# Fitting a minibinder to a charged site on a Pseudomonas rhodanese domain

A surface that mixes charges with oily patches is awkward to cover. Charged groups need partners to make up for the water they lose, while hydrophobic side chains need something to rest against. This site, on a rhodanese domain-containing protein from Pseudomonas, poses both problems, with arginines and glutamates lying close to leucine and isoleucine.

The target sequence: MPPIFLALSFFSVAATAAEVDQQAAVAALEKPQAVLIGIDTRETFADSALPDTRHLSLEDVTTKVPEVAPDKNTPIVLYAASARRSSIAQDSLTALGYRQVINGGSYYGLKKALQQDEAQN

The starting minibinder, 77 residues long: NKLEDILRELFKKYKVPEELQDETRRAVAMDAADKIENGEAESIDSFSSEALRKIVKEVIYDDGIALRLRGEKRYLN

Here is the predicted structure of the unmutated complex.
């Protein structure tokens, strides 16, 4: 049996930039070390933001992310009012060297995915 | 139409380069479609002018931030 198949089956993948992955976001938030970041969500969702959200602006995300996730191996889940804005933030943090930047997409989409995950018990 | 009038006005006001205007239109359509899917509006025609202006302004602002974040620094001075 050639060992090539075993080597190919063991693939470690960093989150790809600009790609919404709600399933990965839900899974990452089960980890106690994941940091949930809402991009400009205070202006839109102040009273209804997801629990434990750290609020950063798109303009400040690269300068302020060390305050909430100083370790670049920290799993980061992003969301915003639109999937487009969270994708911009994902690209910037990935370029900054963060290794696990997961795009949760829109607030409403991520909220729905989290509610569906809870209901499956 | 109402959205096209707003786009033309704001592209002029914020001096959005012509080569970026088609991308900006697509981004506005995507953000509006997200809001419709999430129940914030029934269709593009149901947005108020104020709501449409906000969508367009946010896209233009985000585009400027995205260029800066990509390292286009001589355009951000």
């Amino acid at each position: 049996m050639p060992p090539i198949f075993l080597a190919l089956s063991f693939f470690s993948v960093a989150a790809t930039a600009a790609e919404v992955d709600q399933q990965a976001a839900v899974a990452a938030l089960e980890k106690p070390q994941a940091v949930l970041i809402g991009i400009d969500t205070r202006e839109t969702f102040a009273d209804s933001a997801l629990p434990d959200t750290r609020h950063l602006s798109l303009e400040d995300v690269t300068t302020k992310v060390p305050e909430v996730a100083p370790d670049k191996n920290t799993p980061i889940v992003l969301y915003a009012a639109s999937a487009r804005r969270s994708s911009i933030a994902q690209d910037s943090l990935t370029a900054l060297g963060y290794r696990q930047v997961i795009n949760g997409g829109s607030y409403y989409g991520l909220k729905k995915a989290l509610q569906q995950d809870e209901a499956q018990n | 139409n109402k959205l096209e009038d707003i786009l033309r006005e704001l592209f002029k006001k914020y001096k959005v380069p012509e080569e970026l205007q088609d991308e900006t239109r697509r981004a506005v359509a995507m953000d509006a479609a997200d809001k419709i899917e999430n129940g914030e509006a029934e269709s593009i025609d149901s947005f108020s002018s104020e709501a449409l202006r906000k969508i367009v302004k946010e896209v233009i602002y985000d585009d400027g931030i995205a260029l800066r974040l990509r390292g286009e620094k001589r355009y951000l001075n």

Every structure and effect here comes from a prediction model's assessment of the interface, not from measurement. In each round, a script made one or two swaps in the parent sequence, meaning the best binder up to that point.

## The acids facing the target's arginines

Round 1 made the swaps Glu58Trp/Asp62Trp in the binder's helix 3, and the predicted effect was strongly negative. In the parent sequence, Glu58 formed a salt bridge with target Arg85, while Asp62 paired with target Arg84 and Arg85 and lay against target Leu58. The variant could not be placed reliably on the target. Bulky, neutral rings probably made poor substitutes for acids here, although the loss cannot be assigned to either swap alone.

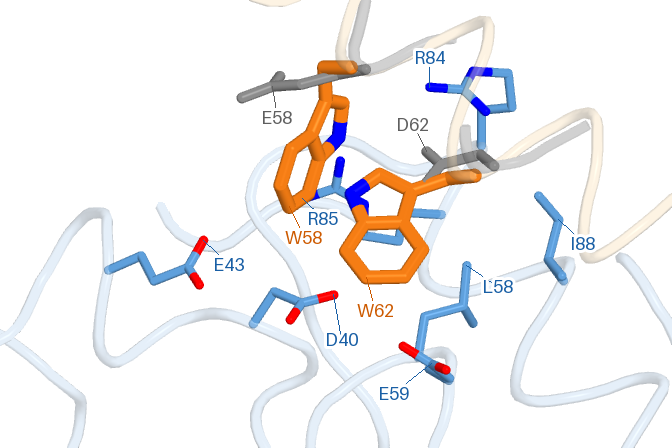
Glu58Trp/Asp62Trp laid onto the earlier pose, with old side chains in gray, new ones in orange and target residues, including Leu58, Arg84 and Arg85, in blue. Dashes in these pictures mark polar contacts in a single prediction; the description keeps to bonds found in a majority of the models.

Asp31Ser, in helix 2, gave a far poorer predicted binder in round 2. The aspartate had formed a salt bridge with target Arg84, and with a short, uncharged serine there, the model found no convincing way to dock the binder. That suggests the pairing helped anchor the whole complex.

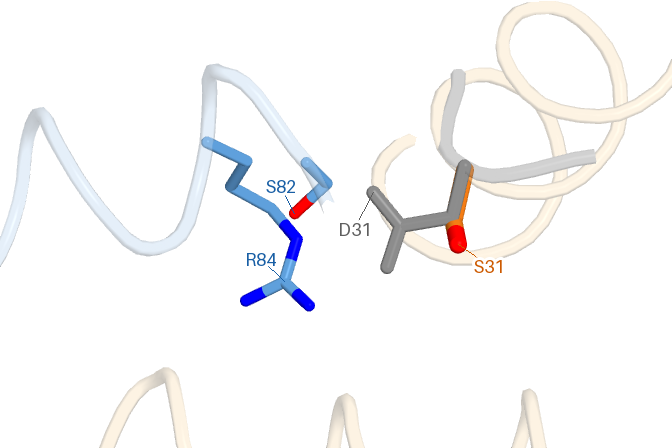
Asp31Ser laid onto the earlier pose, beside target Ser82 and Arg84.

## Helix 2 and the loop beyond it

In round 3, Asp34Glu in helix 2 outperformed the starting design in silico by a wide margin. Aspartate had only grazed target Ser82 and Ala83, whereas glutamate, one methylene longer, settled against Ser82 and hydrogen-bonded to the backbone of Ala83. The target passes from loop into helix there, and the exposed backbone NH groups at the start of a helix are natural partners for a carboxylate that can reach them. The binder also moved, and its Arg68 gained a salt bridge with target Glu59. This variant became the parent sequence.

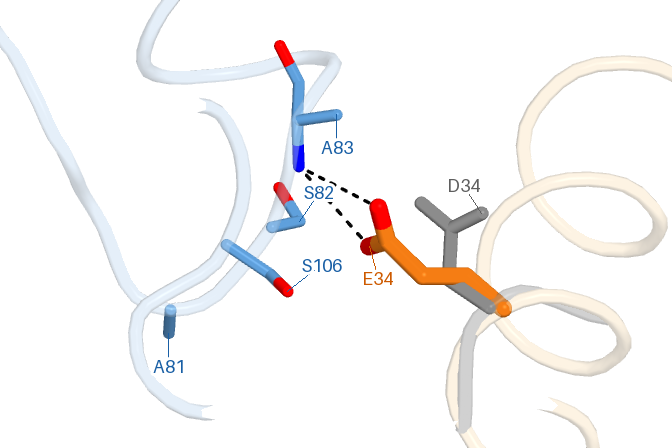
Asp34Glu near target Ser82 and Ala83, with the old binder laid onto the new pose.

Round 4 tried Glu34Leu at the same position, with a strongly negative predicted effect. The variant had no dependable docked arrangement. Leucine's side chain cannot accept the hydrogen bond that glutamate took from target Ala83, and hydrophobic bulk alone was apparently no substitute.

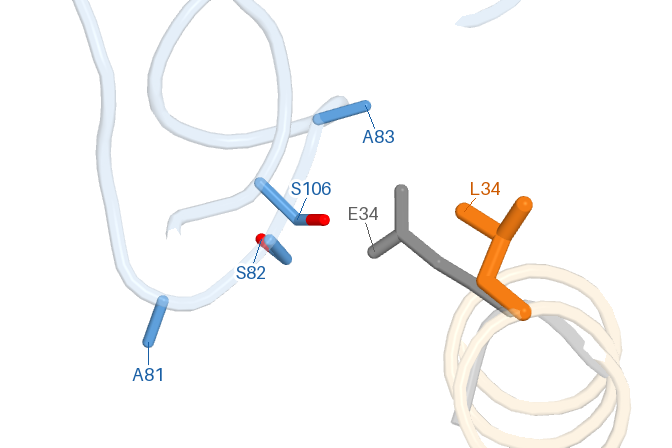
Glu34Leu laid onto the earlier pose, near target Ser82 and Ala83.

Round 5 combined a loop swap with one in helix 3, Glu40Met/Arg70Thr, and underperformed in silico. Methionine rested against target Tyr108, as glutamate had, but threonine lost the hydrogen bond that arginine had made to target Ser9, and the binder shifted. Either swap could have been responsible.

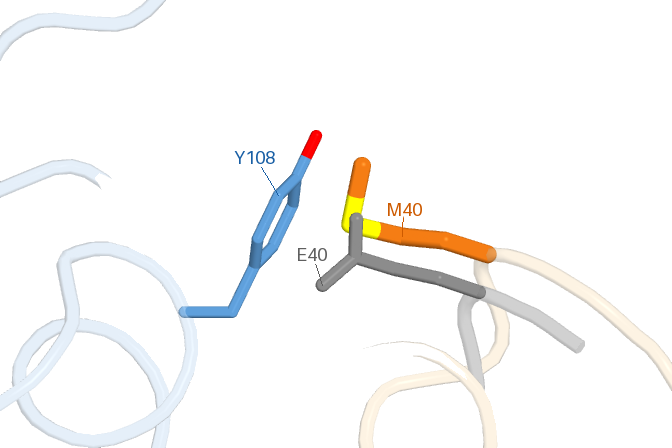
The Glu40Met swap of round 5, beside target Tyr108.

Glu40Met came alone in round 6 and again produced a poorer predicted binder, so this swap carried a cost even with binder Arg70 intact. Contact with target Tyr108 persisted while the pose changed. The contacts do not explain the preference for glutamate, though a charged side chain may suit this loop better than an oily one.

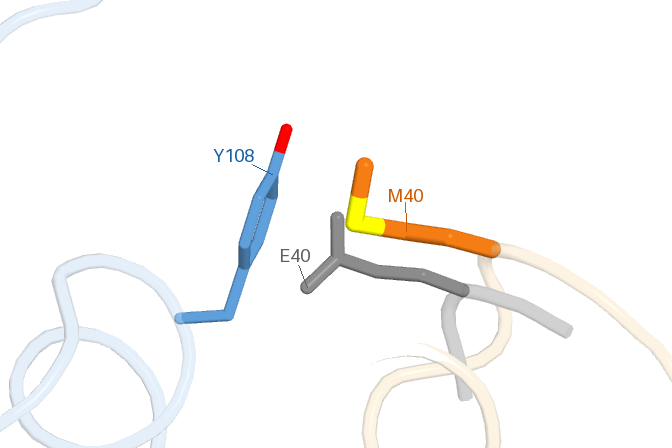
Glu40Met as a single swap, with target Tyr108.

With Ala33Asp/Glu34Asp in helix 2, the round 7 variant underperformed heavily in silico. Position 33 had no lasting contact with the target before or after. Shortening residue 34 removed its hold on target Ser82 and Ala83, and the binder moved. This fits the need for reach suggested by round 3, although the added charge at 33 may also have contributed.

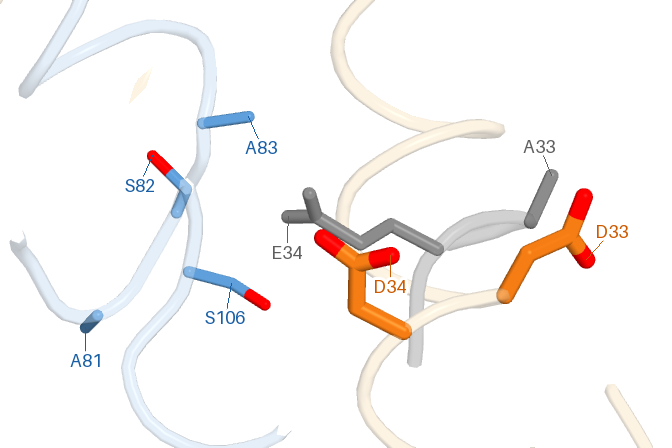
Ala33Asp/Glu34Asp with target Ala81, Ser82, Ala83 and Ser106.

The predicted effect of Ala27Gly, made earlier in helix 2 in round 8, was positive. Alanine and glycine alike only brushed target Arg84, but the binder repositioned, and its Arg68 lost the salt bridge to target Glu59. These contacts offer no clear reason for the gain. Glycine usually destabilizes a helix, but removing a methyl group may have let this one sit more comfortably. Gly27 joined Glu34 in the parent sequence.

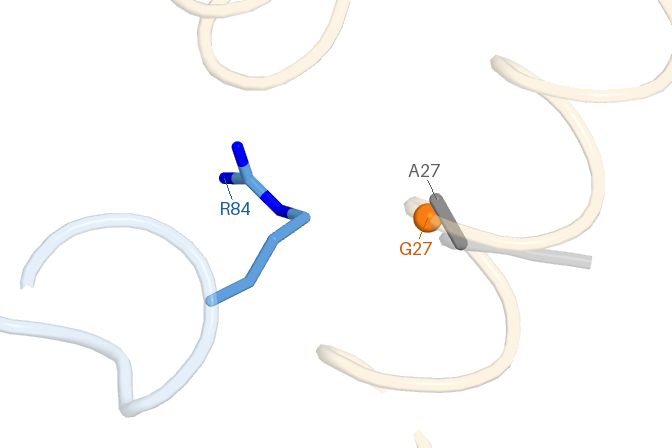
Ala27Gly next to target Arg84.

## The middle of the interface

Round 9 lengthened an acid in helix 3 with Asp62Glu, yielding a poorer predicted binder. Glutamate kept the salt bridges to target Arg84 and Arg85, but leaned on Arg85 instead of target Leu58 and Arg84. As the pose changed, binder Asp31 lost its bridge to Arg84 and binder Asp63 gained one. The charge was unchanged, so the extra length probably disturbed the fit around the arginines.

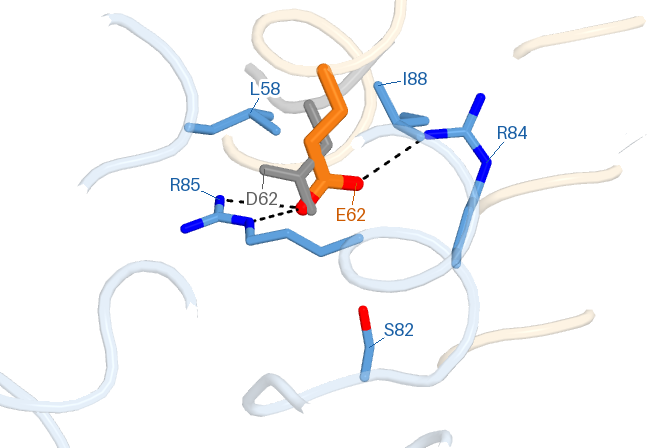
Asp62Glu among target Leu58, Arg84, Arg85 and Ile88.

Asp62Tyr/Arg68Lys, both in helix 3, had a negative predicted effect in round 10. Tyrosine gave up the aspartate's salt bridges, hydrogen-bonded to target Asp40 and lay against target Asp40, Leu58 and Arg85. Lysine paired with target Glu59, which arginine had scarcely reached. In the shifted complex, binder Glu23, Glu58 and Asp63 picked up bridges to the target's arginines, but binder Asp31, Glu40 and Tyr61 lost their respective links to target Arg84, Tyr108 and Glu59. Neither swap was tested alone, but together they suggest that new salt bridges need not repay the loss of an established arrangement.

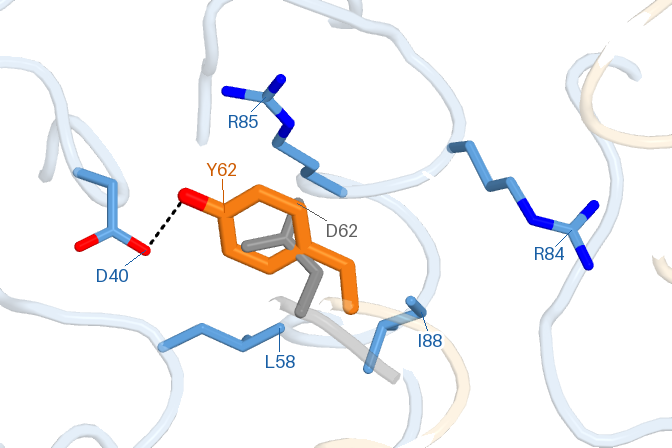
Asp62Tyr with target Asp40, Leu58, Arg84 and Arg85.

Round 11 brought Ile65Tyr to helix 3 and underperformed the parent sequence in silico. Isoleucine had rested on target Leu58 and Glu59. Tyrosine kept those contacts, extended to target Ile88 and Ser92, and hydrogen-bonded to the serine. Elsewhere, binder Glu58 gained a bridge to target Arg85, and binder Leu69 met target Asp91. The added contacts leave the decline unexplained, though a large ring with a polar tip may fit this partly oily patch less comfortably.

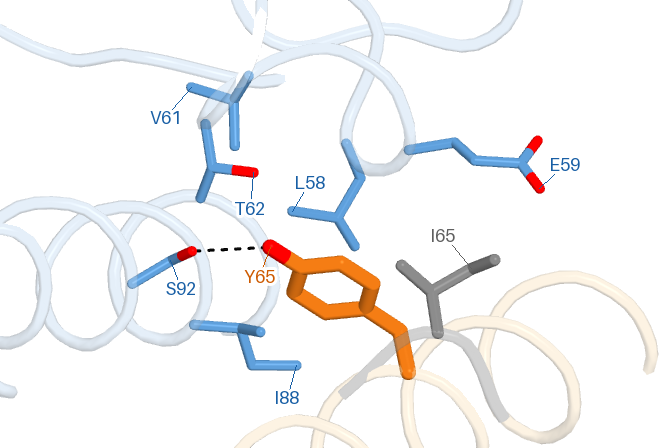
Ile65Tyr with target Leu58, Glu59, Ile88 and Ser92.

Back in helix 2, Glu34Gln made a much poorer predicted binder in round 12. Glutamine still touched target Ser82 and hydrogen-bonded to the Ala83 backbone, and it added a hydrogen bond to target Ser106, but it no longer nestled against Ala83. The pose shifted, with binder Asp31 gaining a hydrogen bond to target Ser82 and binder Glu40 leaving target Tyr108. Glutamine has glutamate's length without its charge, and aspartate has the charge without the length, so this position appeared to need both.

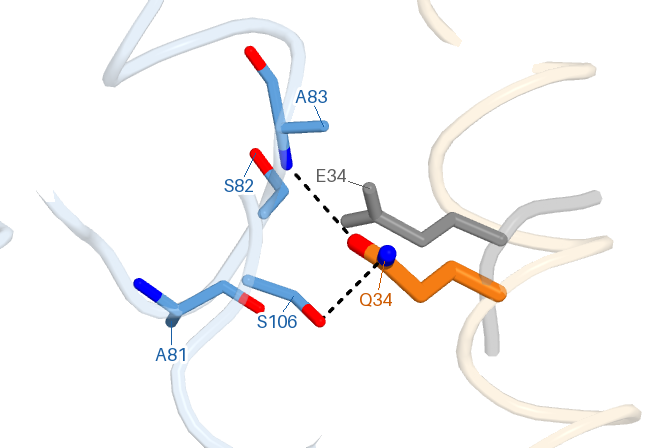
Glu34Gln beside target Ser82, Ala83 and Ser106.

## Along helix 3 and around the rim

Tyr61Leu/Arg74Ser outperformed the parent sequence in silico in round 13. In helix 3, tyrosine's hydrogen bond to target Glu59 gave way to leucine lying against target Glu43. Binder Lys57 gained a salt bridge with that same Glu43, binder Asp63 paired with target Arg84, and binder Leu69 settled on target Leu58. The smaller residue at 61 may have helped the helix seat itself. Position 74, in a loop, made no consistent contact in either form, but its contribution cannot be separated out. Both swaps were carried forward.

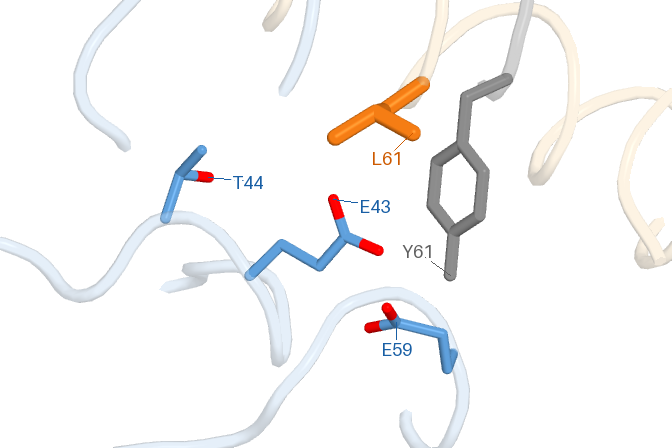
Tyr61Leu with target Glu43, Thr44 and Glu59.

In round 14, the predicted effect of Lys54Arg in helix 3 was roughly neutral. Lysine had no regular partner on the target, while arginine reached target Asp47 to form a salt bridge. Ion pairs at the edge of an interface compete with water, which may be why this one added so little. The swap was not kept.

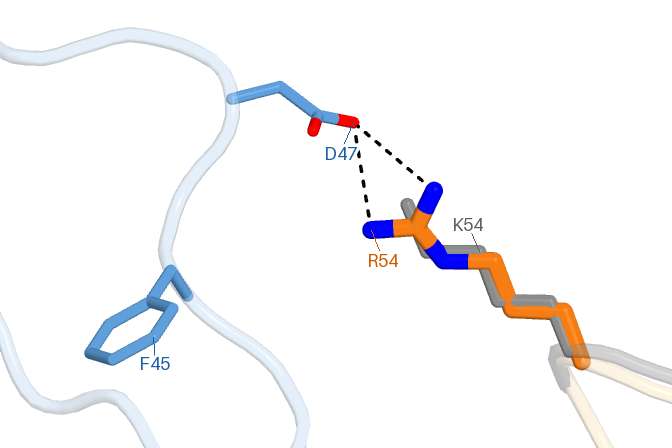
Lys54Arg near target Phe45 and Asp47.

Round 15, Glu18Asp/Arg70Lys, came out about level in silico and left the parent sequence unchanged. These positions, in helices 2 and 3 respectively, had no persistent target contact before or after, and each swap preserved the charge, so the interface probably had little to respond to.

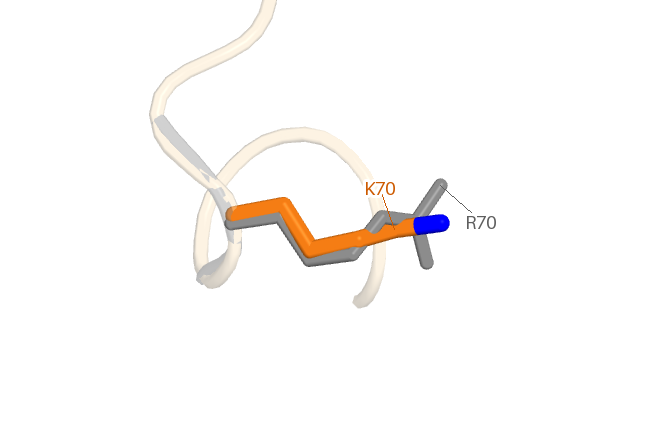
Arg70Lys, with the old binder laid onto the new pose and no target residue close enough to draw.

Leu20Ile/Glu58Asp gave neither a better nor a poorer predicted binder in round 16 and was set aside. Residue 20, in helix 2, stayed out of the interface. In helix 3, Glu58 had by now come to rest against target Thr44, and aspartate instead bridged to target Arg85, perhaps an even trade.

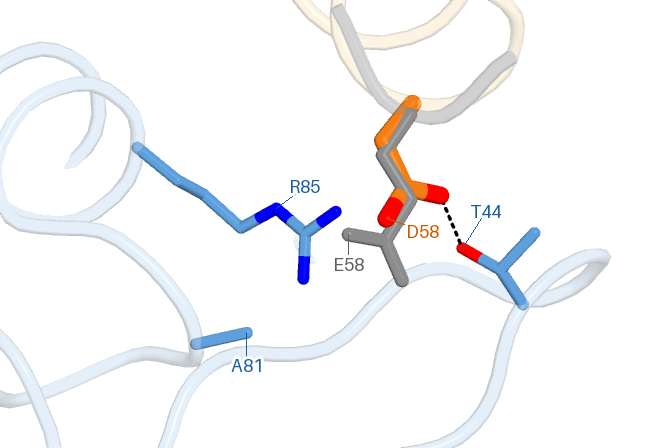
Glu58Asp with target Thr44, Ala81 and Arg85.

Glu23Gly, in helix 2, had essentially no predicted effect in round 17 and was not retained. Neither residue engaged the target steadily. Binder Asp63 lost its salt bridge to target Arg84, which suggests that this particular pairing was dispensable.

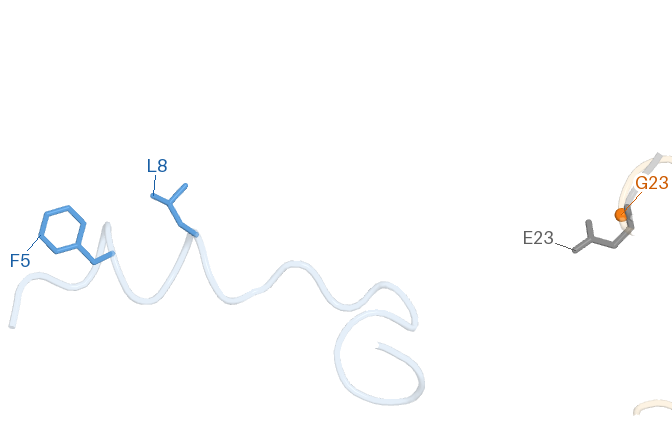
Glu23Gly with target Phe5 and Leu8.

## The whole interface

The best design overall was the round 13 variant, which carried Ala27Gly/Asp34Glu/Tyr61Leu/Arg74Ser. It far outperformed the starting design in silico, and its interface was modelled with confidence.

Its sequence: NKLEDILRELFKKYKVPEELQDETRRGVAMDAAEKIENGEAESIDSFSSEALRKIVKEVILDDGIALRLRGEKSYLN

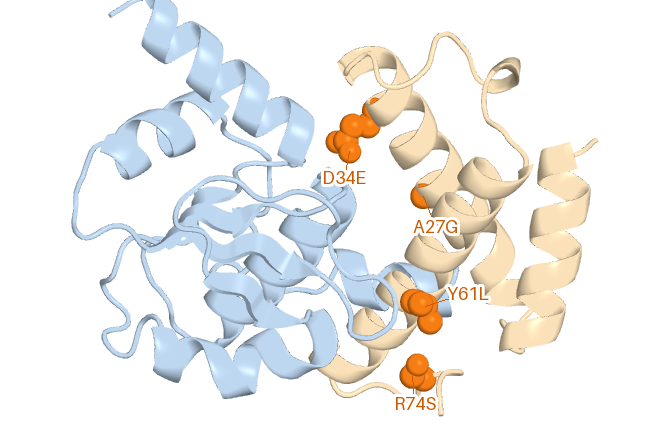
The whole final complex, with the target in pale blue, the binder in pale orange and side chains that differ from the start as orange spheres.

Above all, the predictions favored precisely placed acids on the binder: Asp31 facing target Arg84, a short Asp62 engaging target Arg84 and Arg85, and a longer Glu34 reaching the backbone of target Ala83. Around these, they favored aliphatic side chains along helix 3, with Ile65, Ala66 and Leu69 covering the target's Leu58, Val61 and Ile88, although only position 65 was varied. Near target Tyr108, binder Asn38 and Glu40 supplied the contacts, and glutamate was preferred to methionine at 40. Less bulk was favored at position 27, and possibly at 61, where leucine was only tested alongside Ser74.

The predictions argued against removing the charge at binder positions 31, 34 or 62, shortening the acid at 34, lengthening the one at 62, or putting aromatic rings at 62 or 65. Extra hydrogen bonds and salt bridges were a poor guide by themselves: the favored designs kept the central acids matched to their partners in both charge and reach.